# Minibinder variants against a gamma-tubulin complex component

The target is a gamma-tubulin complex component from Goodeidae, possibly a single domain of it.

Target sequence: MEKTYSLQRAHINAMPASSTEDLRINWPYLFTQCGIYAHFGLLTDVNVMQVLERSIEQCGRVIVEYFRTQSSHHDVQAIVSQGLDGDLTFHVVQLLMAHFGNQIHTLCKWMISIESHVICQSIQPTFQSGLAAFFAVFYVFNLQYQDEVSQTLEFIQRRFIGINPDRGSKATRGKVMSKRTGKVVQKRPATVNPHVATLLKKLLDFEWDFV

Starting binder sequence: MLLAFSIKVNGKRFSILAESSKRGDKEVYVFLFLFPEDSEKDLLENLKEVYEEAKKEYERLRKKR

Modelled complex:
Amino acid sequence: MEKTYSLQRAHINAMPASSTEDLRINWPYLFTQCGIYAHFGLLTDVNVMQVLERSIEQCGRVIVEYFRTQSSHHDVQAIVSQGLDGDLTFHVVQLLMAHFGNQIHTLCKWMISIESHVICQSIQPTFQSGLAAFFAVFYVFNLQYQDEVSQTLEFIQRRFIGINPDRGSKATRGKVMSKRTGKVVQKRPATVNPHVATLLKKLLDFEWDFV
Amino acid sequence: MLLAFSIKVNGKRFSILAESSKRGDKEVYVFLFLFPEDSEKDLLENLKEVYEEAKKEYERLRKKR
């Protein structure tokens, strides 16, 4: 991976964009769970699985307790009443999605596709590994959101992953990866979605009082 | 727009976390499929059909907003 990283980036970022099949033929390791994580790490200086796992371990139960005690949202309370039985990461994401107006149900295996092509499949099926891969794919394949960044993805990015348009990793301080071009550029202050900002603030205040 | 929904294809249920994106100038859909183990073969063997049904449902839901 590391030895051919620059060639991979040139191919992924080519104008006009190469097909997904051409990328698979030339870079087959990139189309694996481990390859996606490794490439994301080279691109962002972030271990996506490690930071997601650590964030859920540190704040996942507090987030669940926040939604249990502070939310009057009907869909949120329906998920809370089901109880935590199994995957804490999935439970947290279910709550976030319900808070932002969506619902999803637990199943045991995952696969990511782009343009009807398999990007990667679970080796050991946990929702956490699928979510990490899903997030990483947007950066690795230089994908751009068409509309506003989704509220759930923005929350995950800011709270769990730590990649922030206003703050980068050490290697990208004052710089961020452009989701449109996939290049590291000088960041400008991004407007945080008001609903995401509100939830982040409420969680911060709750976490302070919870300790 | 991030959407979550389910579809049925050939009697098998697939839960999907979906985002519409662009790669270059081309609109693409990124799907995270969630499914029981007994649906994996059907998903992989019929991926184009499953993808097109997922894309159709994504667009239907997106148009409601």
């Amino acid at each position: 991976m590391e030895k051919t990283y620059s060639l991979q980036r040139a191919h992924i970022n080519a104008m006009p964009a190469s097909s997904t099949e051409d990328l698979r033929i030339n870079w087959p390791y990139l189309f694996t769970q481990c390859g996606i994580y490794a490439h994301f790490g080279l691109l962002t200086d972030v271990n996506v699985m490690q930071v997601l796992e650590r964030s859920i371990e540190q704040c996942g139960r507090v987030i669940v307790e926040y939604f249990r005690t502070q939310s009057s949202h009907h869909d949120v309370q329906a998920i809370v009443s089901q109880g935590l039985d199994g995957d804490l990461t999935f439970h947290v994401v279910q709550l976030l999605m319900a808070h932002f107006g969506n619902q999803i149900h637990t199943l045991c295996k995952w696969m990511i596709s782009i343009e009807s092509h398999v990007i990667c499949q679970s080796i050991q099926p946990t929702f956490q590994s699928g979510l990490a891969a899903f997030f990483a794919v947007f950066y690795v394949f230089n994908l751009q959101y068409q509309d506003e960044v989704s509220q759930t993805l923005e929350f995950i990015q800011r709270r769990f992953i730590g990649i922030n348009p206003d703050r980068g990793s050490k290697a990208t301080r004052g710089k961020v990866m452009s989701k449109r071009t996939g290049k590291v550029v000088q960041k400008r202050p991004a407007t945080v979605n008001p609903h995401v900002a509100t939830l982040l603030k409420k969680l911060l205040d709750f976490e302070w009082d919870f300790v | 727009m991030l959407l979550a929904f389910s579809i049925k294809v050939n009697g098998k249920r697939f839960s999907i976390l979906a985002e519409s994106s662009k790669r270059g100038d081309k609109e693409v859909y990124v799907f995270l499929f969630l499914f029981p183990e007994d649906s994996e073969k059907d998903l992989l063997e019929n991926l184009k059909e499953v993808y097109e049904e997922a894309k159709k449902e994504y667009e239907r839901l997106r148009k409601k907003r």

All structures and binding effects described here are computed predictions, not experimental measurements.

## The strand pairing and the binder's helix

With F33L and L43Q in place, the binder is predicted to bind worse than the reference, meaning the best design so far, here the starting one. In the binder's third strand, L33 keeps the backbone hydrogen bonding and side-chain contact that F33 makes with target M111. In the helix, L43 rests against the same methionine, but Q43 only grazes it. Poorer nonpolar cover for M111 may be the cost, though either change could be responsible.

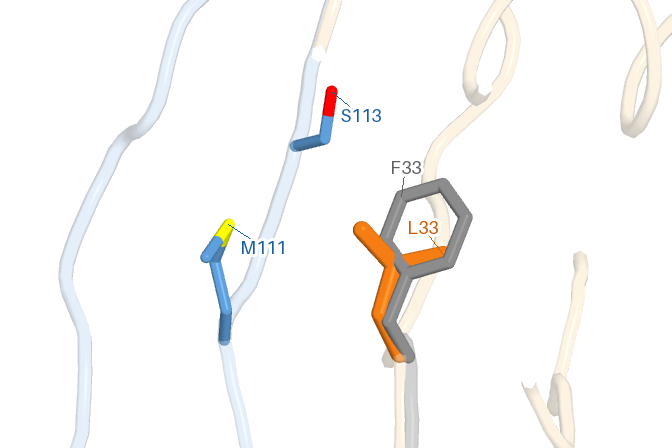
F33L near target M111 and S113, with the old side chain in gray, the new one in orange and target residues in blue. The close-ups each come from a single predicted structure, whose polar contacts are dashed; the text goes by what most predictions agree on, which may be fewer bonds.

For K48N, the model expects binding to hold. Helix residue K48 has no persistent contact with the target, whereas N48 hydrogen-bonds to target S116. The bond may simply replace one made to water, and the reference is unchanged.

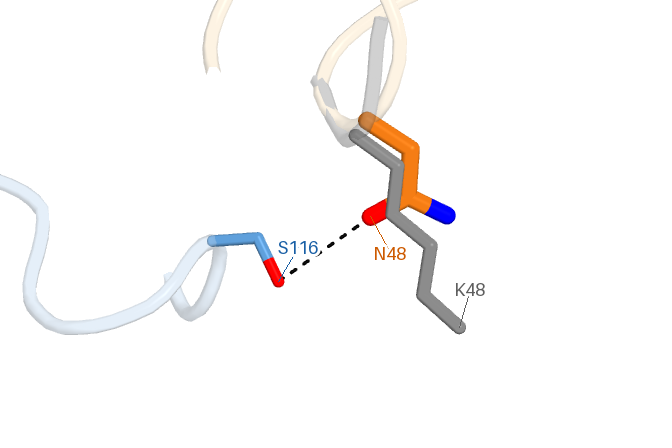
K48N with target S116.

After E19A and Y51W, the binder is expected to bind more loosely. E19, in the second strand, lies against target F138, Y145 and L153, of which alanine reaches only F138. In the helix, W51 retains the tyrosine's contacts with target E115 and S116 and adds a hydrogen bond to the E115 backbone. Shortening residue 19 is a plausible cause, but this mutant does not isolate it.

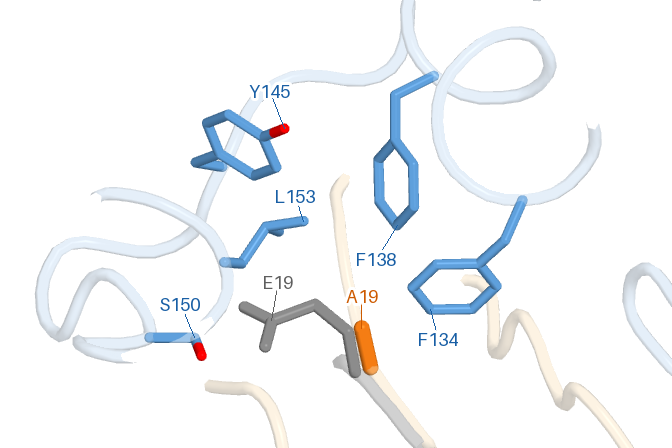
E19A with target F134, F138, Y145, S150 and L153.

The charge reversal E37K leaves predicted binding about the same. Both side chains at this helix position touch target K109. Placing lysine beside lysine might seem unfavorable, but flexible side chains can keep their charges apart. The change is not retained.

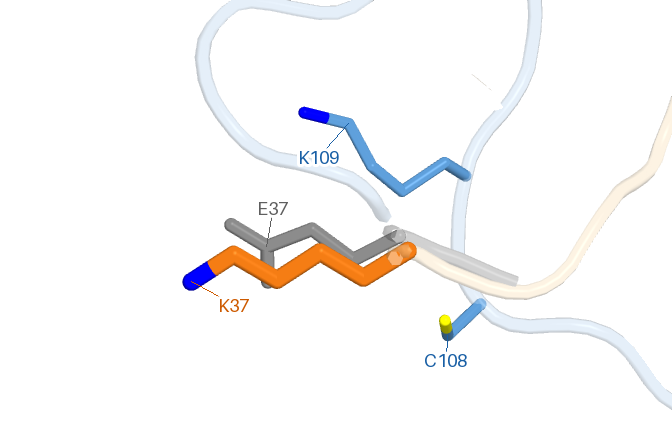
E37K with target C108 and K109.

## The binder's sheet and the far end of its helix

In the model, the L17Q/L44T mutant binds less strongly than the reference. L17, in the second strand, sits among target M97, I104 and F134, while Q17 keeps only I104. Helix position 44 is marginal to the interface as either leucine or threonine. A polar amide in a hydrophobic cluster is the likelier liability, although the changes are tested only together.

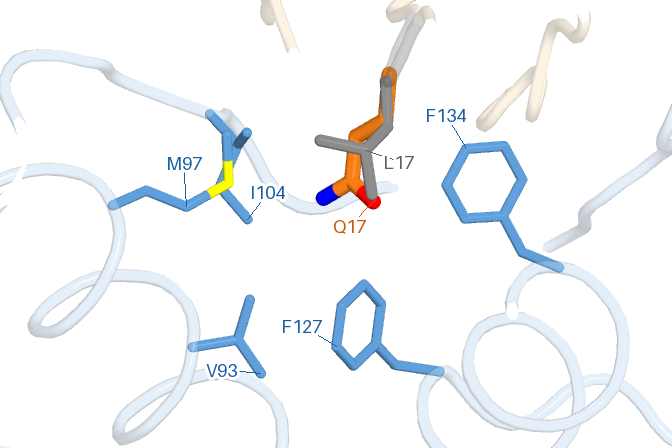
L17Q with target V93, M97, I104, F127 and F134.

The predicted outcome of I16A and F31M is essentially no change, and neither is kept. Position 16, in the second strand, has no lasting target contact before or after. Position 31, in the third, pairs with target S113 through its backbone, which methionine does as readily as phenylalanine.

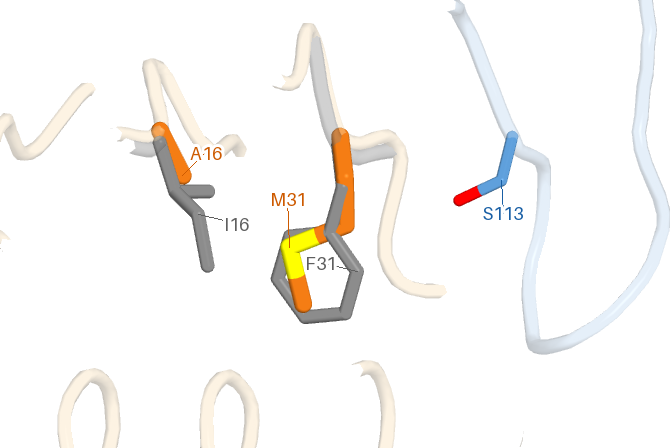
F31M and I16A, with target S113.

With A4G and S21G in place, the binder is expected to bind about the same, so the reference stands. A4, in the first strand, nestles against target M97 and I104, which glycine merely brushes. Position 21, in the second strand, only skims target Q144 to Q146 in either form. Neither small side chain appears essential.

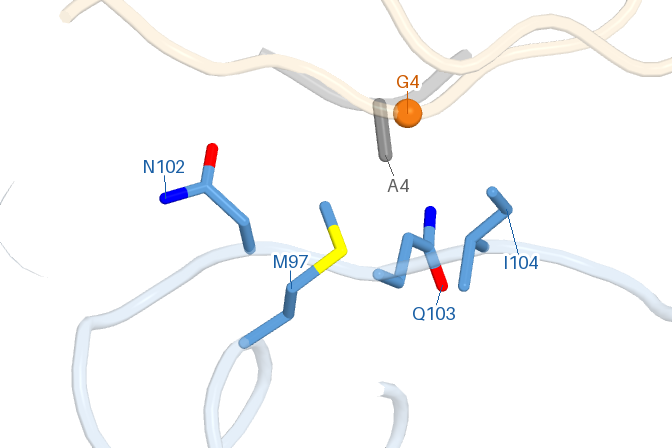
A4G with target M97, N102, Q103 and I104.

For R62Y, the model expects binding to hold. Near the end of the helix, a glancing contact with target Q146 gives way to an equally faint one with target E148. The position seems too peripheral to matter, and arginine stays.

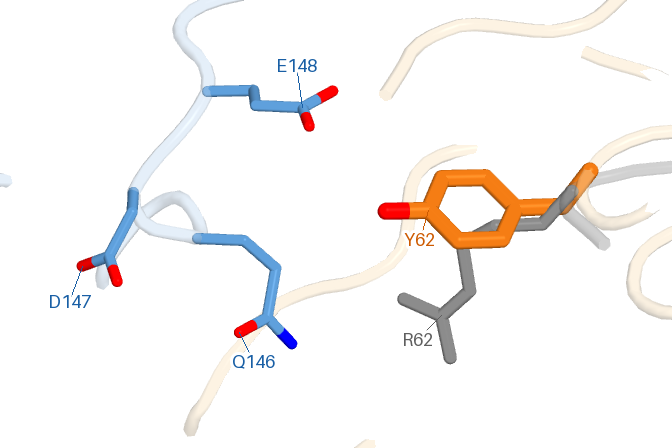
R62Y with target Q146, D147 and E148.

## The third strand and the target's 105–115 segment

After S6K and F35Y, the binder is predicted to bind more tightly. In the first strand, K6 reaches target H105, where serine has no stable contact. Y35 preserves the phenylalanine's backbone pairing with target K109 and its contacts with K109, W110 and M111. It adds hydrogen bonds to the backbones of target C108 and W110, the latter presumably through its hydroxyl. Either change could supply the gain, and both enter the new reference.

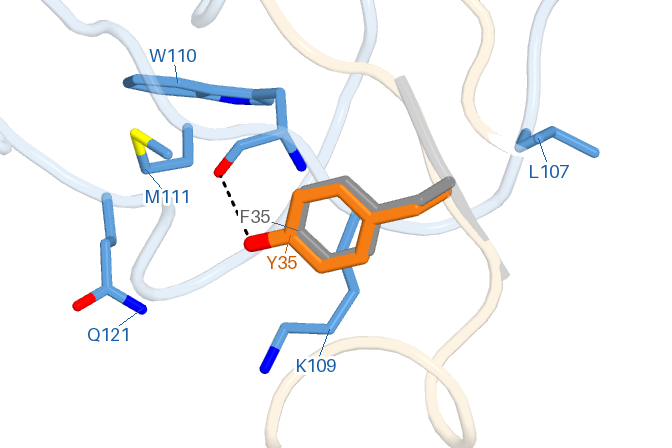
F35Y with target L107, K109, W110, M111 and Q121.

V28L and F31N, both in the third strand, leave predicted binding about level and are not adopted. L28 meets target I114 and E115 as valine does. N31 maintains the backbone pairing with target S113 and adds a side-chain hydrogen bond. Together with F31M, this suggests that position 31 contributes mainly through its backbone.

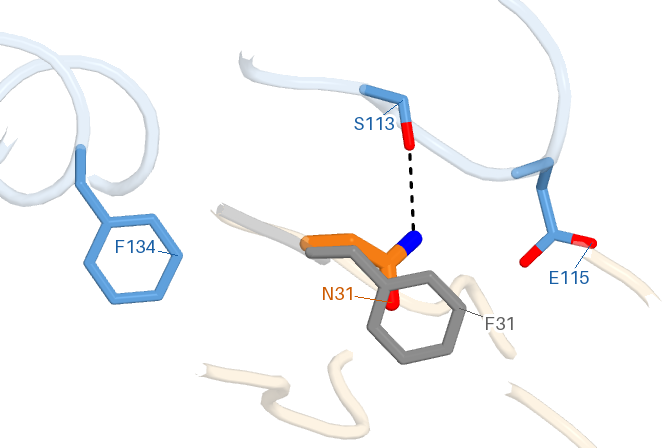
F31N with target S113, E115 and F134.

## The patch around target F134 and F138

The E19F mutant is predicted to bind far less strongly than the reference. F19 still touches target F138 and Y145 but exchanges L153 for F134, while binder L2 loses target T152 and binder A4 loses target I104. Despite the aromatic surroundings, a rigid ring may crowd its neighbors. Given the E19A mutant as well, the site may suit glutamate's slender, flexible reach and polar tip.

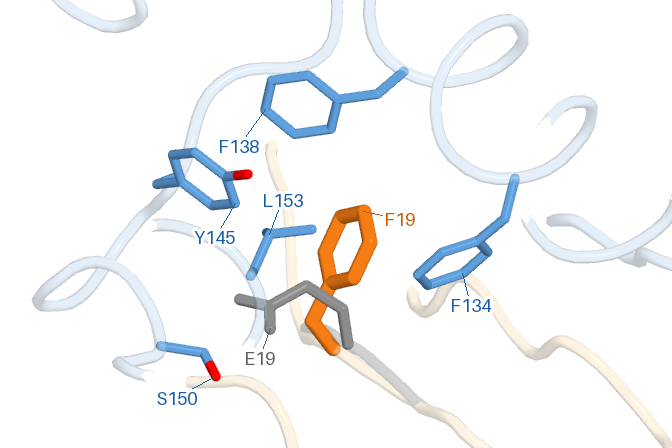
E19F with target F134, F138, Y145, S150 and L153.

The computed outcome of S20I and V30Q is a large loss of binding. In the second strand, I20 touches target Q146 but cannot make the serine's hydrogen bond to it. In the third, V30 lies against target F134 and F138. Q30 also reaches I114, V137 and L143 and hydrogen-bonds to the F134 backbone. Burying an amide among these nonpolar groups may cost more than the added contacts return, though S20I could share the blame.

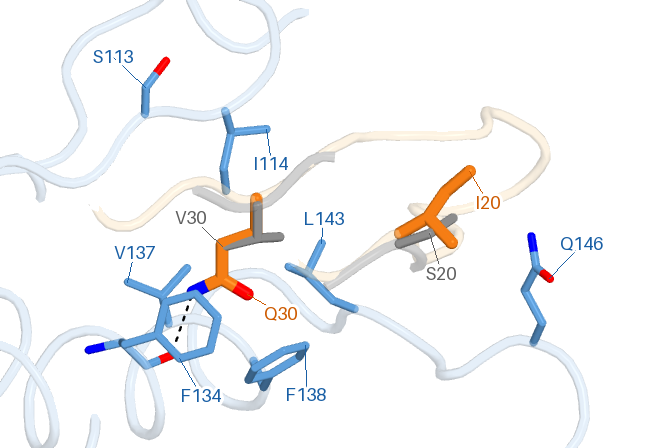
V30Q and S20I, with target S113, I114, F134, V137, F138, L143 and Q146.

## The surface around target M97 and I104

With A4R and P36K in place, the binder is predicted to bind much worse. R4 gives up the alanine's contacts with target M97 and N102, staying against I104 and hydrogen-bonding to the Q103 backbone. Binder K6 and L17 lose target H105 and I104, respectively. In the loop after the third strand, lysine loses the proline's contact with target L107. Crowding at position 4 and a looser loop are both possible causes.

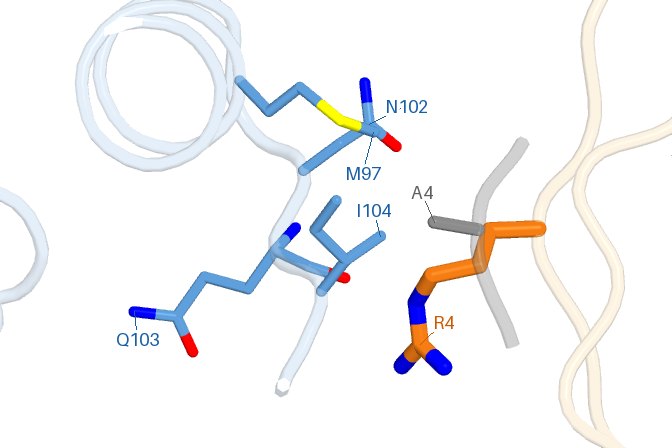
A4R with target M97, N102, Q103 and I104.

For L3A and A4F, the model expects binding to fall sharply. L3, in the first strand, only grazes target N102, so its truncation removes little interface. F4 lies along target Q103, I104 and H105 instead of reaching M97, and binder K6 and L17 again lose H105 and I104. The repeat suggests that a large residue 4 displaces its neighbors.

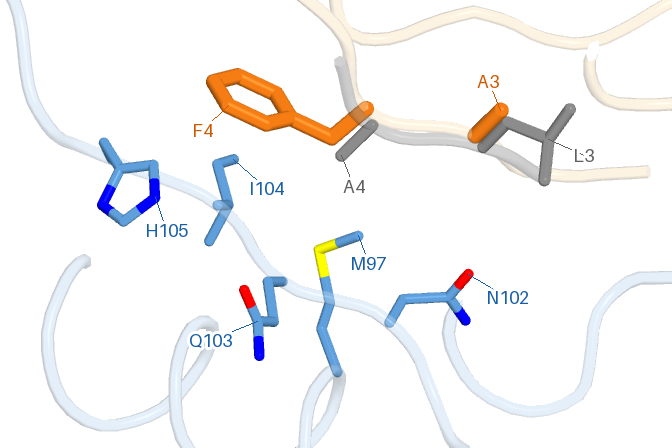
A4F and L3A, with target M97, N102, Q103, I104 and H105.

After L34M, the binder is expected to bind more tightly, and this mutant becomes the reference. In the third strand, M34 keeps the leucine's contacts with target I104 and F127 and extends to T106. An unbranched, flexible hydrophobe may fit this pocket better. The gain comes even though binder A4 loses target M97 and binder E19 loses target L153.

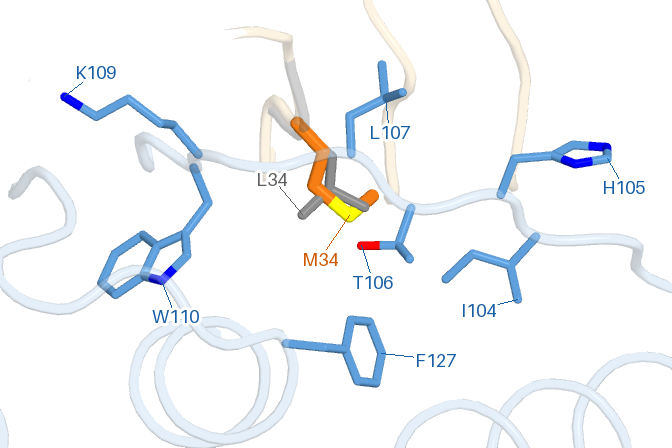
L34M with target I104, H105, T106, L107, K109, W110 and F127.

A4L and R13K bring a steep drop in predicted binding. L4 touches target M97 and Q103 instead of I104, and binder L17 and M34 also lose I104. Position 13, in the second strand, goes from faint contact with target L107 to none that persists. Each enlargement of residue 4 comes with a second change, but all separate L17 from I104, which points to size as the problem.

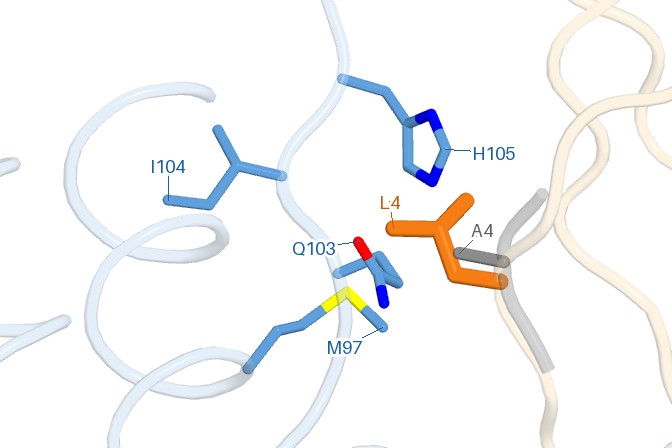
A4L with target M97, Q103, I104 and H105.

In the model, the L2Y/Y35V mutant binds far less strongly than the reference. In the binder's N-terminal loop, Y2 keeps the leucine's contacts with target M97, F134 and L153 but trades T152 for S150. V35 retains backbone pairing with target K109 yet loses the ring's contacts with K109, W110 and M111 and the hydrogen bond to W110. Removing the ring is the more evident cost, although L2Y may contribute.

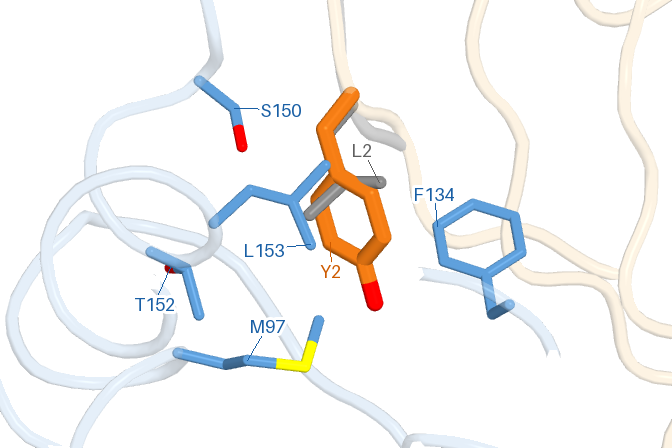
L2Y with target M97, F134, S150, T152 and L153.

## What the predictions favor at this interface

The best design overall carries S6K, L34M and F35Y. Its modelled interface is confident, and it is predicted to bind far better than the starting binder.

Final binder sequence: MLLAFKIKVNGKRFSILAESSKRGDKEVYVFLFMYPEDSEKDLLENLKEVYEEAKKEYERLRKKR

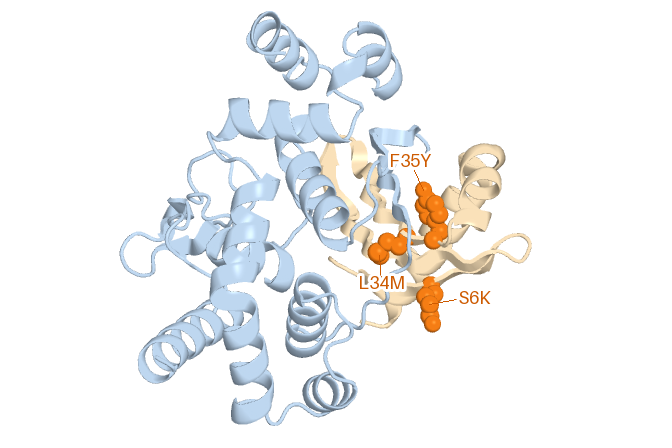
The final complex, with the target in pale blue, the binder in pale orange and side chains that differ from the start as orange spheres.

The predictions favor a binder strand whose positions 29, 31, 33 and 35 pair with the backbones of target E115, S113, M111 and K109. Beside it, nonpolar binder residues L2, L17, V30, L32 and M34 cover the surface formed by target M97, I104, F127, F134 and F138, while F33 and L43 cover target M111. Methionine is preferred to leucine at 34. Tyrosine at 35 and lysine at 6 are favored as a pair.

Position 4 appears to need a small residue, either alanine or glycine. Glutamate is the best side chain tried at 19, and serine at 20 and proline at 36 are worth keeping. Positions 16, 21, 28, 31, 37, 48 and 62 tolerate the substitutions tried.

The clearest change to avoid is phenylalanine at 19. Paired changes also argue against bulk at 4, glutamine at 17, 30 or 43, and loss of the ring at 35. An added hydrogen bond or contact is not enough to improve predicted binding, and the fit of the nonpolar side chains appears to matter more.